# Shaping an antibody Fv against a nitrile hydratase beta subunit domain

The target is a nitrile hydratase beta subunit domain-containing protein, possibly just one domain of it. Its site combines an arginine-rich loop, a helical tryptophan and a neighbouring strand.

Target sequence: MSFAPGDAIVTSTANPSGHNRLPRYLRGKPGVVIARRGAFPLADLRARGEQPSPEMLYTVRFDARELWGRDAEPNATVQADLWESYLVAR

Starting Fv: VH: QVQLVQSGAEVKKPGSSVKVSCKASGGTFTDYAYSWVRQAPGQGLEYLGWIDPLHSVPKYNEKFKGRVTITADKSTSTAYMELSSLRSEDTAVYYCARLDIYSDDGTYTSYWGQGTMVTVSS VL: DVVMTQSPLSLPVTLGQPASISCRSSQSLLDDDGDTFLYWFQQRPGQSPRRLIYKVSNRDSGVPDRFSGSGSGTDFTLKISRVEAEDVGVYYCMQELHMSYTFGQGTKLEIK

Predicted structure:
Amino acid sequence: MSFAPGDAIVTSTANPSGHNRLPRYLRGKPGVVIARRGAFPLADLRARGEQPSPEMLYTVRFDARELWGRDAEPNATVQADLWESYLVAR
Amino acid sequence: QVQLVQSGAEVKKPGSSVKVSCKASGGTFTDYAYSWVRQAPGQGLEYLGWIDPLHSVPKYNEKFKGRVTITADKSTSTAYMELSSLRSEDTAVYYCARLDIYSDDGTYTSYWGQGTMVTVSS
Amino acid sequence: DVVMTQSPLSLPVTLGQPASISCRSSQSLLDDDGDTFLYWFQQRPGQSPRRLIYKVSNRDSGVPDRFSGSGSGTDFTLKISRVEAEDVGVYYCMQELHMSYTFGQGTKLEIK
């Protein structure tokens, strides 16, 4: 699945038994792609000495209220670089 | 073997700051969040905040708004908690902990540092 | 803020007998995904805390099966089916709704 800046996404809710570069506070959260970073190998497979196929990495912006609820500062955002497999079109 | 080793005890004056370190070993540092919890003498546990070192995203307990700063240094696998404008009620043992419920190896457990006693007295 | 209230605060128990600790939250701990973010921790005298139970009823690795957790919504229970000497310590419930933790006041378990 390919995304472009401005695309609305929802992050995966999957809870895999292995390594996951998608922490719980970022799971199942609506966000907007703001940049395409390029294709990179998944860090987990590289750390184990494997040579995985590169996967597209995106910078995604989240409203802080979507992450922390109504206690978040108004208009605050959080950005994270997330691999394509963690993103679902909204 | 995962291990969290904290910096040594500190004695501080009111109004000053303290920065406690928590060096992680035995795992991939950026895979986990690191939480800070304190315990005043004879009292219960109190949460201060956590950090996601991969994305450099902290989350703080609003009770400590403006006084707590949590950071991480990937190159040394070390998390830090700094508490400013210290008061006598900040006297406590400060713990770092890894409390994630997701695991690369199927092991679900918490890991805690040994604690750092911070004493605030005039 | 979510307030966590434990009872009892002091729990003397005879060795080999069951123990039960109650924890109530000021609001439901069920999130939109159907998970309930209630945890139990044990702190033995002079030691750092350790987690026993995550998400209501799941034991952490290495936690004996005499420990069990149950409950839903706002009302939760930690049970020890047969108390052993090493179970002496303070037990805390904790919530993690909205990525912000709150602990109960603790229950001190002692052998009488």
């Amino acid at each position: 699945m390919s995304f472009a800046p401005g695309d609305a996404i929802v992050t995966s809710t999957a809870n895999p038994s292995g390594h996951n570069r998608l922490p719980r506070y970022l799971r199942g959260k609506p966000g907007v792609v703001i940049a395409r970073r390029g294709a990179f190998p998944l860090a987990d497979l590289r750390a184990r000495g494997e040579q995985p196929s590169p996967e597209m990495l995106y910078t995604v912006r989240f409203d802080a209220r979507e992450l922390w609820g109504r206690d978040a500062e108004p208009n605050a955002t959080v950005q994270a670089d997330l691999w394509e497999s963690y993103l679902v079109a909204r | 073997q995962v291990q969290l080793v904290q910096s040594g005890a500190e004695v501080k004056k009111p109004g000053s700051s303290v920065k406690v370190s928590c060096k992680a070993s035995g795992g991939t540092f950026t895979d986990y969040a690191y939480s800070w919890v304190r315990q005043a003498p004879g009292q219960g546990l109190e949460y201060l905040g956590w950090i996601d070192p991969l994305h450099s995203v902290p989350k703080y307990n609003e009770k400590f708004k403006g006084r707590v700063t949590i950071t991480a240094d990937k190159s040394t696998s070390t998390a830090y908690m700094e508490l400013s404008s210290l008061r006598s009620e900040d006297t406590a043992v400060y713990y770092c902990a890894r409390l994630d419920i997701y695991s690369d190896d199927g092991t679900y457990t918490s890991y805690w540092g040994q604690g750092t006693m911070v004493t605030v007295s005039s | 803020d979510v307030v966590m209230t434990q009872s009892p605060l002091s729990l003397p128990v005879t060795l080999g007998q069951p123990a039960s600790i109650s924890c109530r939250s000021s609001q439901s701990l069920l999130d939109d995904d159907g998970d309930t973010f209630l945890y139990w921790f044990q702190q033995r005298p002079g030691q750092s805390p350790r987690r026993l139970i995550y998400k209501v009823s799941n034991r952490d690795s290495g936690v004996p099966d005499r420990f069990s957790g149950s409950g839903s919504g706002t009302d939760f229970t930690l049970k020890i089916s047969r108390v052993e000497a090493e179970d002496v310590g303070v037990y805390y419930c904790m919530q993690e709704l909205h990525m912000s933790y709150t602990f109960g006041q603790g229950t001190k378990l002692e052998i009488k």

All structures and binding outcomes here come from computation, and none from experiment. HC and LC mark the binder's heavy and light chains, each numbered sequentially; residues without a chain label belong to the target.

At the start, HC Asp31 forms a salt bridge with Arg21, and LC Glu96 forms one with Arg24. HC Trp50, HC Val57 and LC Met99 gather around Tyr25 and Trp68, while HC Asp52 hydrogen-bonds to Tyr25.

## Step 1: HC 57, 102 and 104

Mutating HC valine 57 to isoleucine, HC tyrosine 102 to alanine and HC aspartate 104 to proline is predicted to be damaging. In the starting design, HC Val57 lies against Tyr25, Trp68 and Val78, HC Asp104 hydrogen-bonds to His19, and HC Tyr102 has no lasting contact. The variant cannot be placed reliably, so the cause is unresolved.

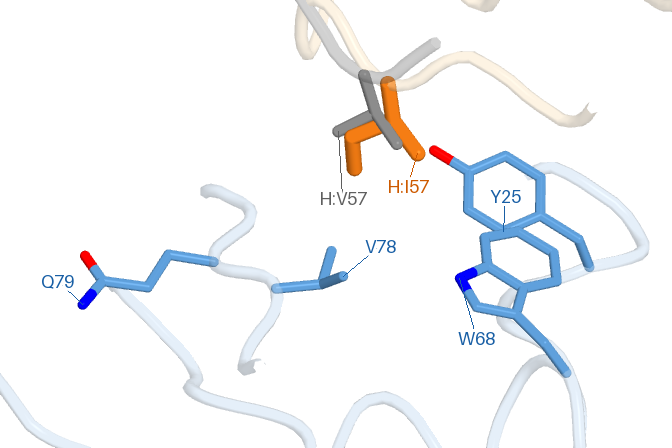
HC valine 57 to isoleucine near Tyr25, Trp68 and Val78, with the old side chain gray, the new one orange and target residues blue. Throughout, dashed lines are the polar contacts of just the one model drawn; a bond that most other predictions lack is treated as absent in the text.

## Step 2: HC 31

With HC aspartate 31 to glutamine, predicted affinity decreases sharply. The aspartate rests on His19 and pairs with Arg21, whereas the variant has no trustworthy pose. Neutral glutamine cannot form that salt bridge, which suggests the charge is an anchor.

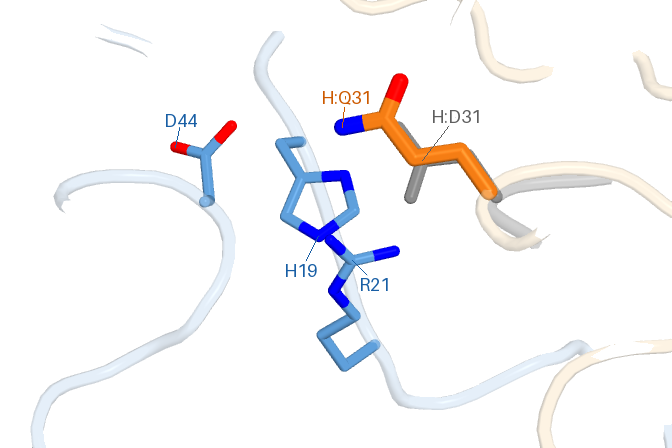
HC aspartate 31 to glutamine, overlaid on the earlier pose beside His19, Arg21 and Asp44.

## Step 3: HC 52 and 102, LC 37

HC aspartate 52 to asparagine, HC tyrosine 102 to histidine and LC phenylalanine 37 to tyrosine together come out far behind in the prediction. Originally HC Asp52 bonds to Tyr25 and LC Phe37 leans on Arg24, but the new arrangement is too uncertain to read. The starting design remains the running best.

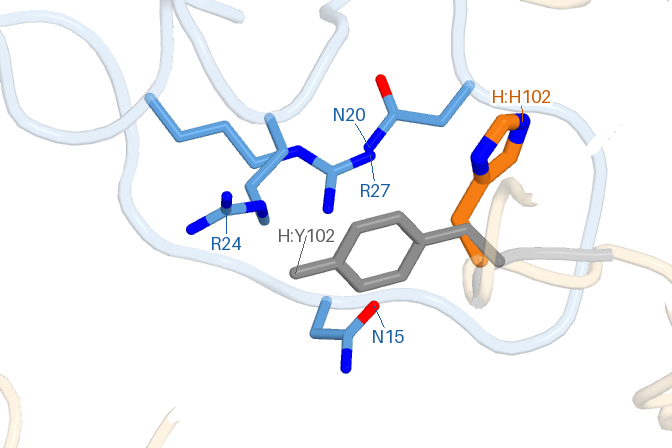
HC tyrosine 102 to histidine, overlaid on the earlier pose with Asn15, Asn20, Arg24 and Arg27.

## Step 4: LC 37 and 98

Pairing LC phenylalanine 37 to tyrosine with LC histidine 98 to asparagine is predicted to be advantageous, and both are kept. Either ring at LC 37 sits against Arg24, neither residue at LC 98 holds a contact, and HC Asp104 loses a hydrogen bond to His19. The contacts do not explain the gain, though it shifts suspicion for step 3 toward the HC mutations.

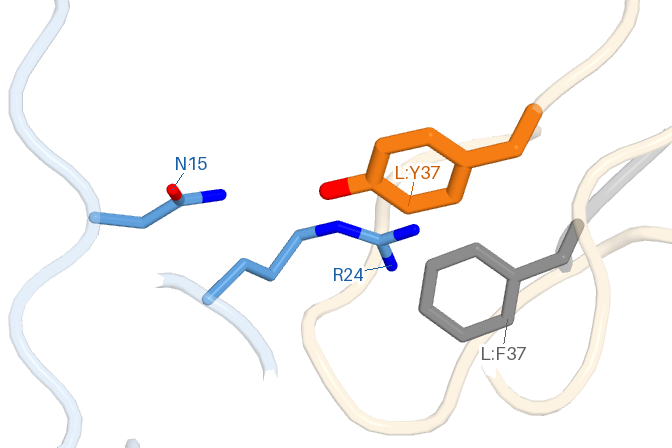
LC phenylalanine 37 to tyrosine beside Asn15 and Arg24.

## Step 5: HC 58

HC proline 58 to alanine is predicted to be tolerated, with no gain, and is not kept. Proline only grazes Trp68, and alanine makes no persistent contact. Elsewhere, HC Asp104 regains its His19 bond while HC His55 loses one to the Asp81 backbone, perhaps an even trade.

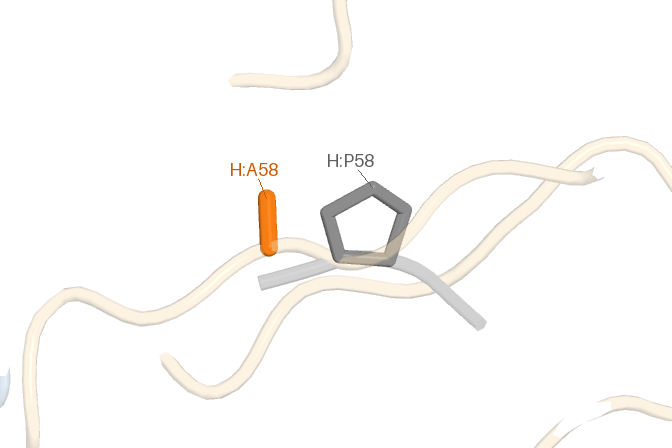
HC proline 58 to alanine, with no target residue near enough to draw.

## Step 6: HC 30

HC threonine 30 to serine is predicted to destabilize the complex, so threonine stays. Neither residue engages the target steadily. The branched side chain might help position neighbouring HC Asp31, but the contacts do not show this.

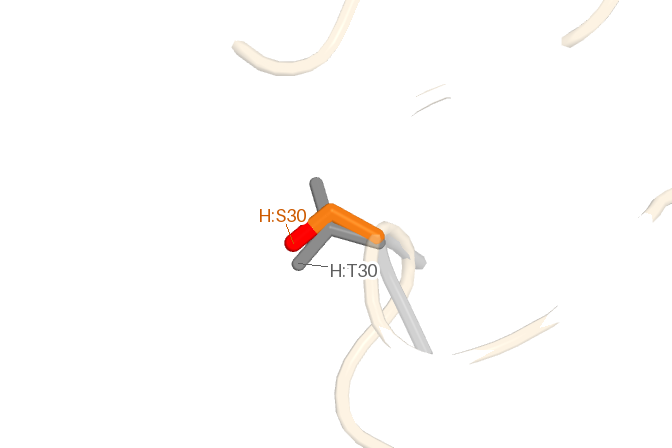
HC threonine 30 to serine, with no target residue in drawing range.

## Step 7: HC 101 and 106, LC 100

With HC isoleucine 101 to leucine, HC glycine 106 to proline and LC serine 100 to arginine, predicted affinity increases, giving a new running best. None of the old residues has a steady contact. Now the pose shifts: HC Leu101 bonds backbone to backbone with Arg24, LC Arg100 reaches Asp71, and HC Tyr102 settles against Asn20, Leu22 and Pro23, although HC His55 releases Asp81. HC Pro106 stays off the target but may stiffen its loop; no single mutation can be credited.

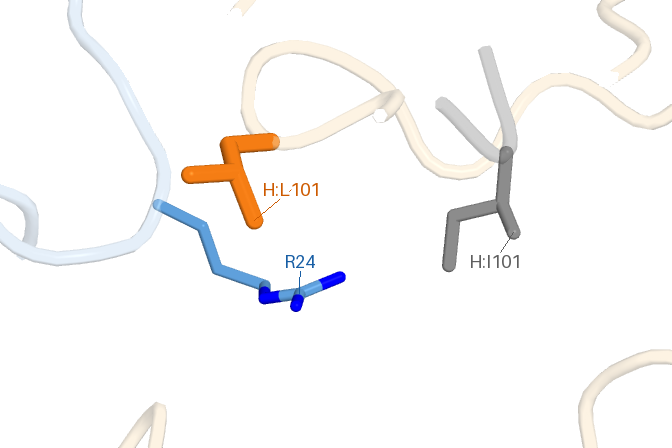
HC isoleucine 101 to leucine beside Arg24, with the old binder overlaid on the new pose.

## Step 8: HC 54

HC leucine 54 to phenylalanine is predicted to stabilize the complex and is carried forward. Leucine meets only Arg21, while phenylalanine also reaches Ala43 and Trp83. The broader, flat ring probably covers nonpolar surface that leucine leaves exposed.

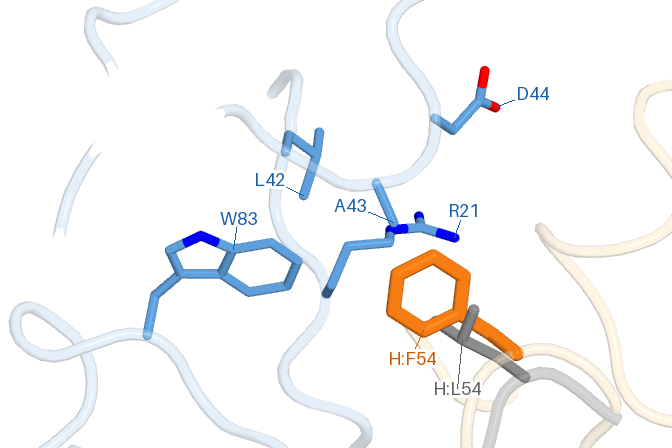
HC leucine 54 to phenylalanine among Arg21, Ala43 and Trp83.

## Step 9: HC 30, 100 and 101

The combination of HC threonine 30 to serine, HC aspartate 100 to glutamate and HC leucine 101 to isoleucine comes out behind in the prediction and is dropped. Isoleucine preserves the Arg24 backbone bond and Tyr25 contact and adds Pro23, and neither acid at HC 100 engages the target. HC Thr107, however, loses its bond to Arg24. That loss may contribute, as may the serine, already unfavorable alone.

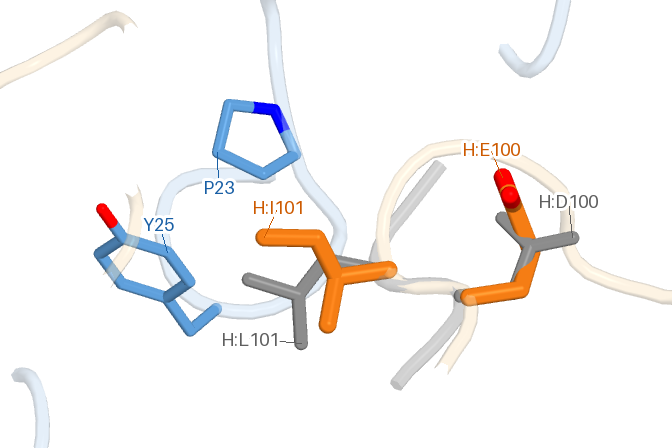
HC leucine 101 to isoleucine and HC aspartate 100 to glutamate near Pro23 and Tyr25.

## Step 10: HC 56, LC 37 and 100

HC serine 56 to asparagine, LC tyrosine 37 to phenylalanine and LC arginine 100 to serine leave predicted affinity about unchanged, and the running best stands. LC 37 loosens on Arg24, LC 100 gives up Asp71 and the Trp68 backbone, and HC 56 remains uninvolved. A new bond from HC Asp31 to His19 may compensate, or those LC contacts may matter little.

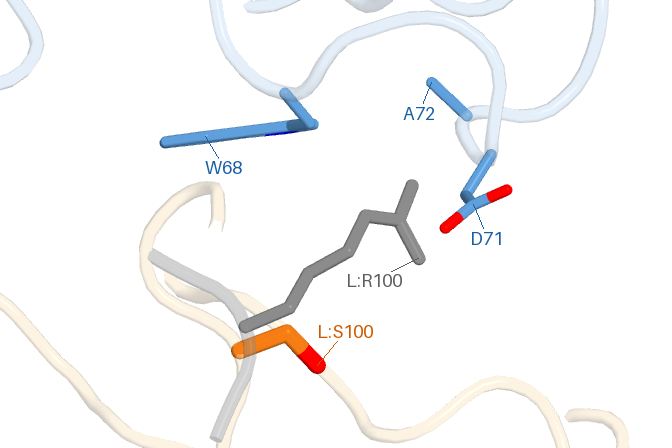
LC arginine 100 to serine beside Trp68, Asp71 and Ala72.

## Step 11: HC 107, LC 96 and 98

Changing HC threonine 107 to glutamate, LC glutamate 96 to aspartate and LC asparagine 98 to tryptophan is predicted to be damaging, and none is kept. The shorter acid at LC 96 still pairs with Arg24, but HC 107 loses its bond there. Where asparagine fits against Trp68, tryptophan merely brushes it and Leu67, and LC Met99 leaves Tyr25. Poorer fit may outweigh a new salt bridge between LC Arg100 and Asp71.

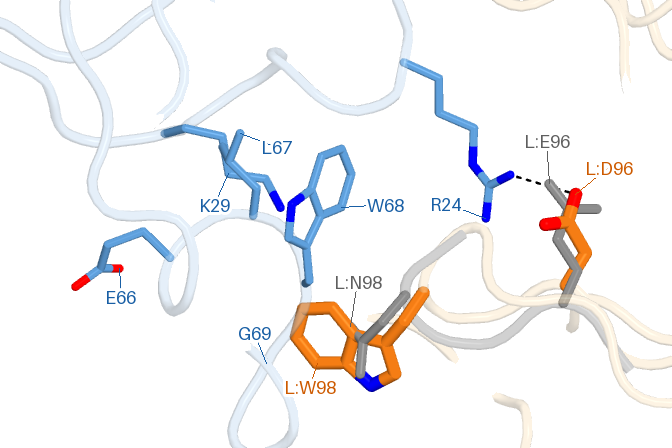
LC asparagine 98 to tryptophan and LC glutamate 96 to aspartate near Arg24, Leu67 and Trp68.

## Step 12: HC 104 and 110, LC 99

HC aspartate 104 to glutamine, HC serine 110 to aspartate and LC methionine 99 to phenylalanine come out ahead in the prediction and join the running best. HC 104 trades its Asn15 bond and Arg27 salt bridge for packing along Gly18, His19 and Asn20. LC Phe99 inherits contacts with Arg24, Tyr25 and Trp68, flat groups that plausibly suit a ring, while HC 110 stays clear. HC Asp31 gains a bond to His19 and the HC Ser103 backbone one to Asn15, as HC Thr107 releases Arg24. The credit belongs to the set.

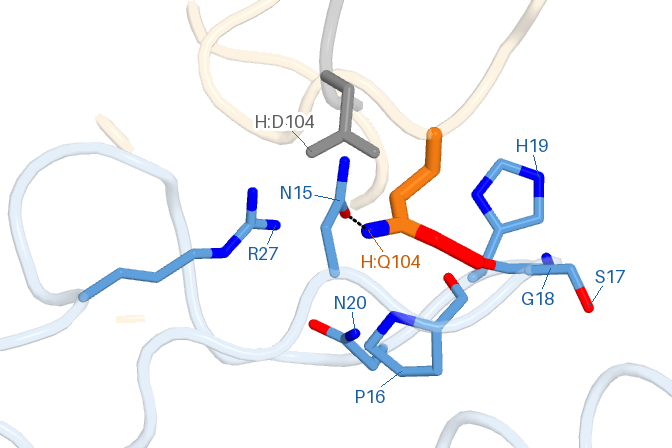
HC aspartate 104 to glutamine near Asn15, Gly18, His19, Asn20 and Arg27, with the old binder overlaid on the new pose.

## Step 13: HC 58

HC proline 58 to isoleucine comes out level in the prediction, so proline remains. Neither side chain holds the target, and some packing lost elsewhere, at His19, Arg24 and Trp68, carries no evident cost. As with alanine, the position looks permissive.

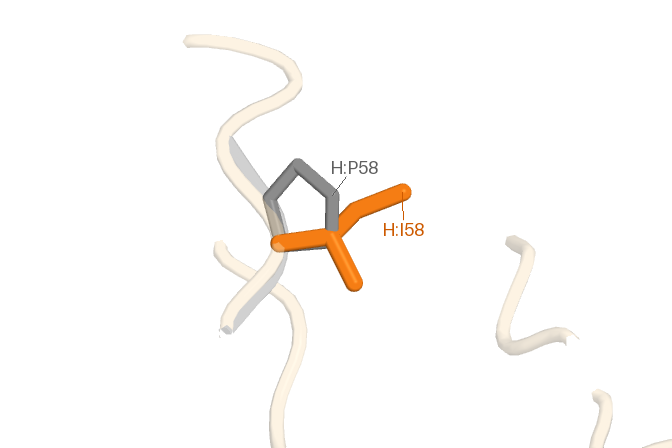
HC proline 58 to isoleucine, with no target residue close enough to show.

## Step 14: HC 59

On mutating HC lysine 59 to isoleucine, predicted affinity decreases, and lysine is retained. Both touch Trp68, but the hydrogen bonds from HC Asp31 to His19 and HC Ser103 to Asn15 disappear. A flexible, cationic side chain may suit the indole ring better than a short, branched one.

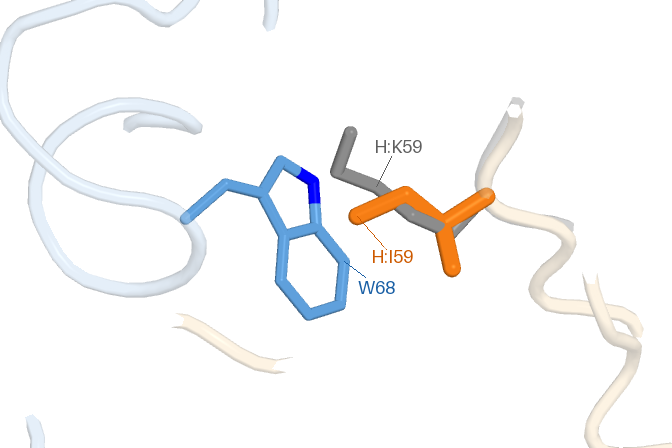
HC lysine 59 to isoleucine beside Trp68.

## Step 15: LC 99 and 100

LC phenylalanine 99 to tyrosine with LC arginine 100 to serine is predicted to destabilize the complex and is discarded. Tyrosine keeps the ring's contacts and adds a bond to the Arg24 backbone, while serine abandons Trp68 and Asp71. Since that serine is tolerated within step 10, the cost could lie in accommodating the tyrosine hydroxyl, or in losing arginine in this changed setting.

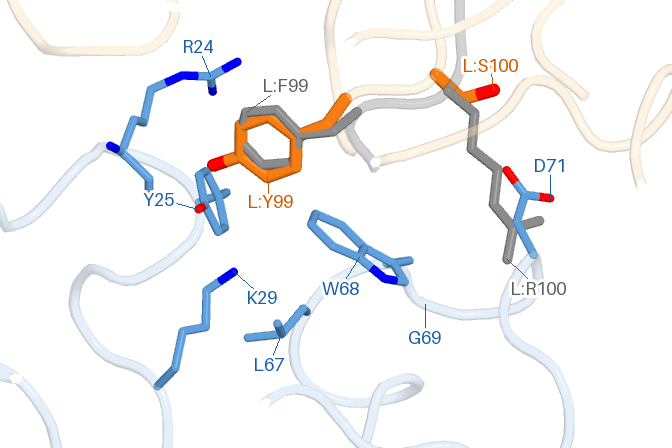
LC phenylalanine 99 to tyrosine and LC arginine 100 to serine near Arg24, Tyr25, Trp68 and Asp71.

## What this target wants

The best design is that of step 12, which also carries the mutations of steps 4, 7 and 8. It comes out far ahead of the start in the prediction, with a confidently modelled interface.

Final Fv: VH: QVQLVQSGAEVKKPGSSVKVSCKASGGTFTDYAYSWVRQAPGQGLEYLGWIDPFHSVPKYNEKFKGRVTITADKSTSTAYMELSSLRSEDTAVYYCARLDLYSQDPTYTDYWGQGTMVTVSS VL: DVVMTQSPLSLPVTLGQPASISCRSSQSLLDDDGDTYLYWFQQRPGQSPRRLIYKVSNRDSGVPDRFSGSGSGTDFTLKISRVEAEDVGVYYCMQELNFRYTFGQGTKLEIK

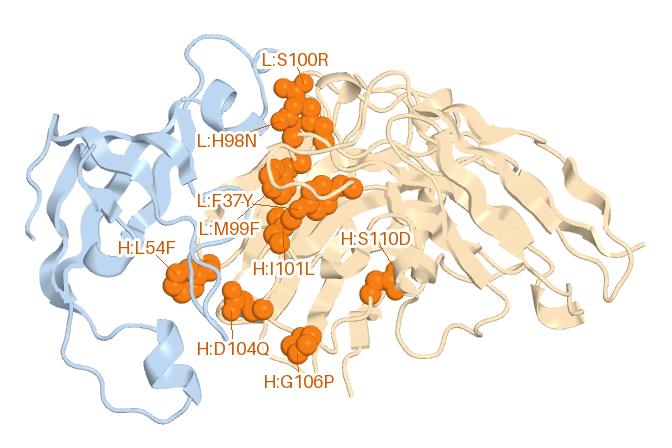
The final complex, with the target pale blue, the binder pale orange and side chains that differ from the start as orange spheres.

The predictions favor acids facing the loop's arginines: HC Asp31 at Arg21 and, less directly tested, LC Glu96 at Arg24. They favor an aromatic ring at HC 54, spanning Arg21 and Trp83. Around Tyr25 and Trp68, the preferred design combines nonpolar HC Trp50, HC Val57 and LC Phe99 with hydrogen-bonding HC Asp52 and long, cationic HC Lys59. HC 101 to 104 follow the target loop through backbone bonds and packing, an arrangement supported only by combined mutations.

The predictions argue against glutamine at HC 31, isoleucine at HC 59 and serine at HC 30. Replacing HC Tyr102 also looks risky, although it is never tested alone, whereas HC 58 accepts both substitutions tried without benefit.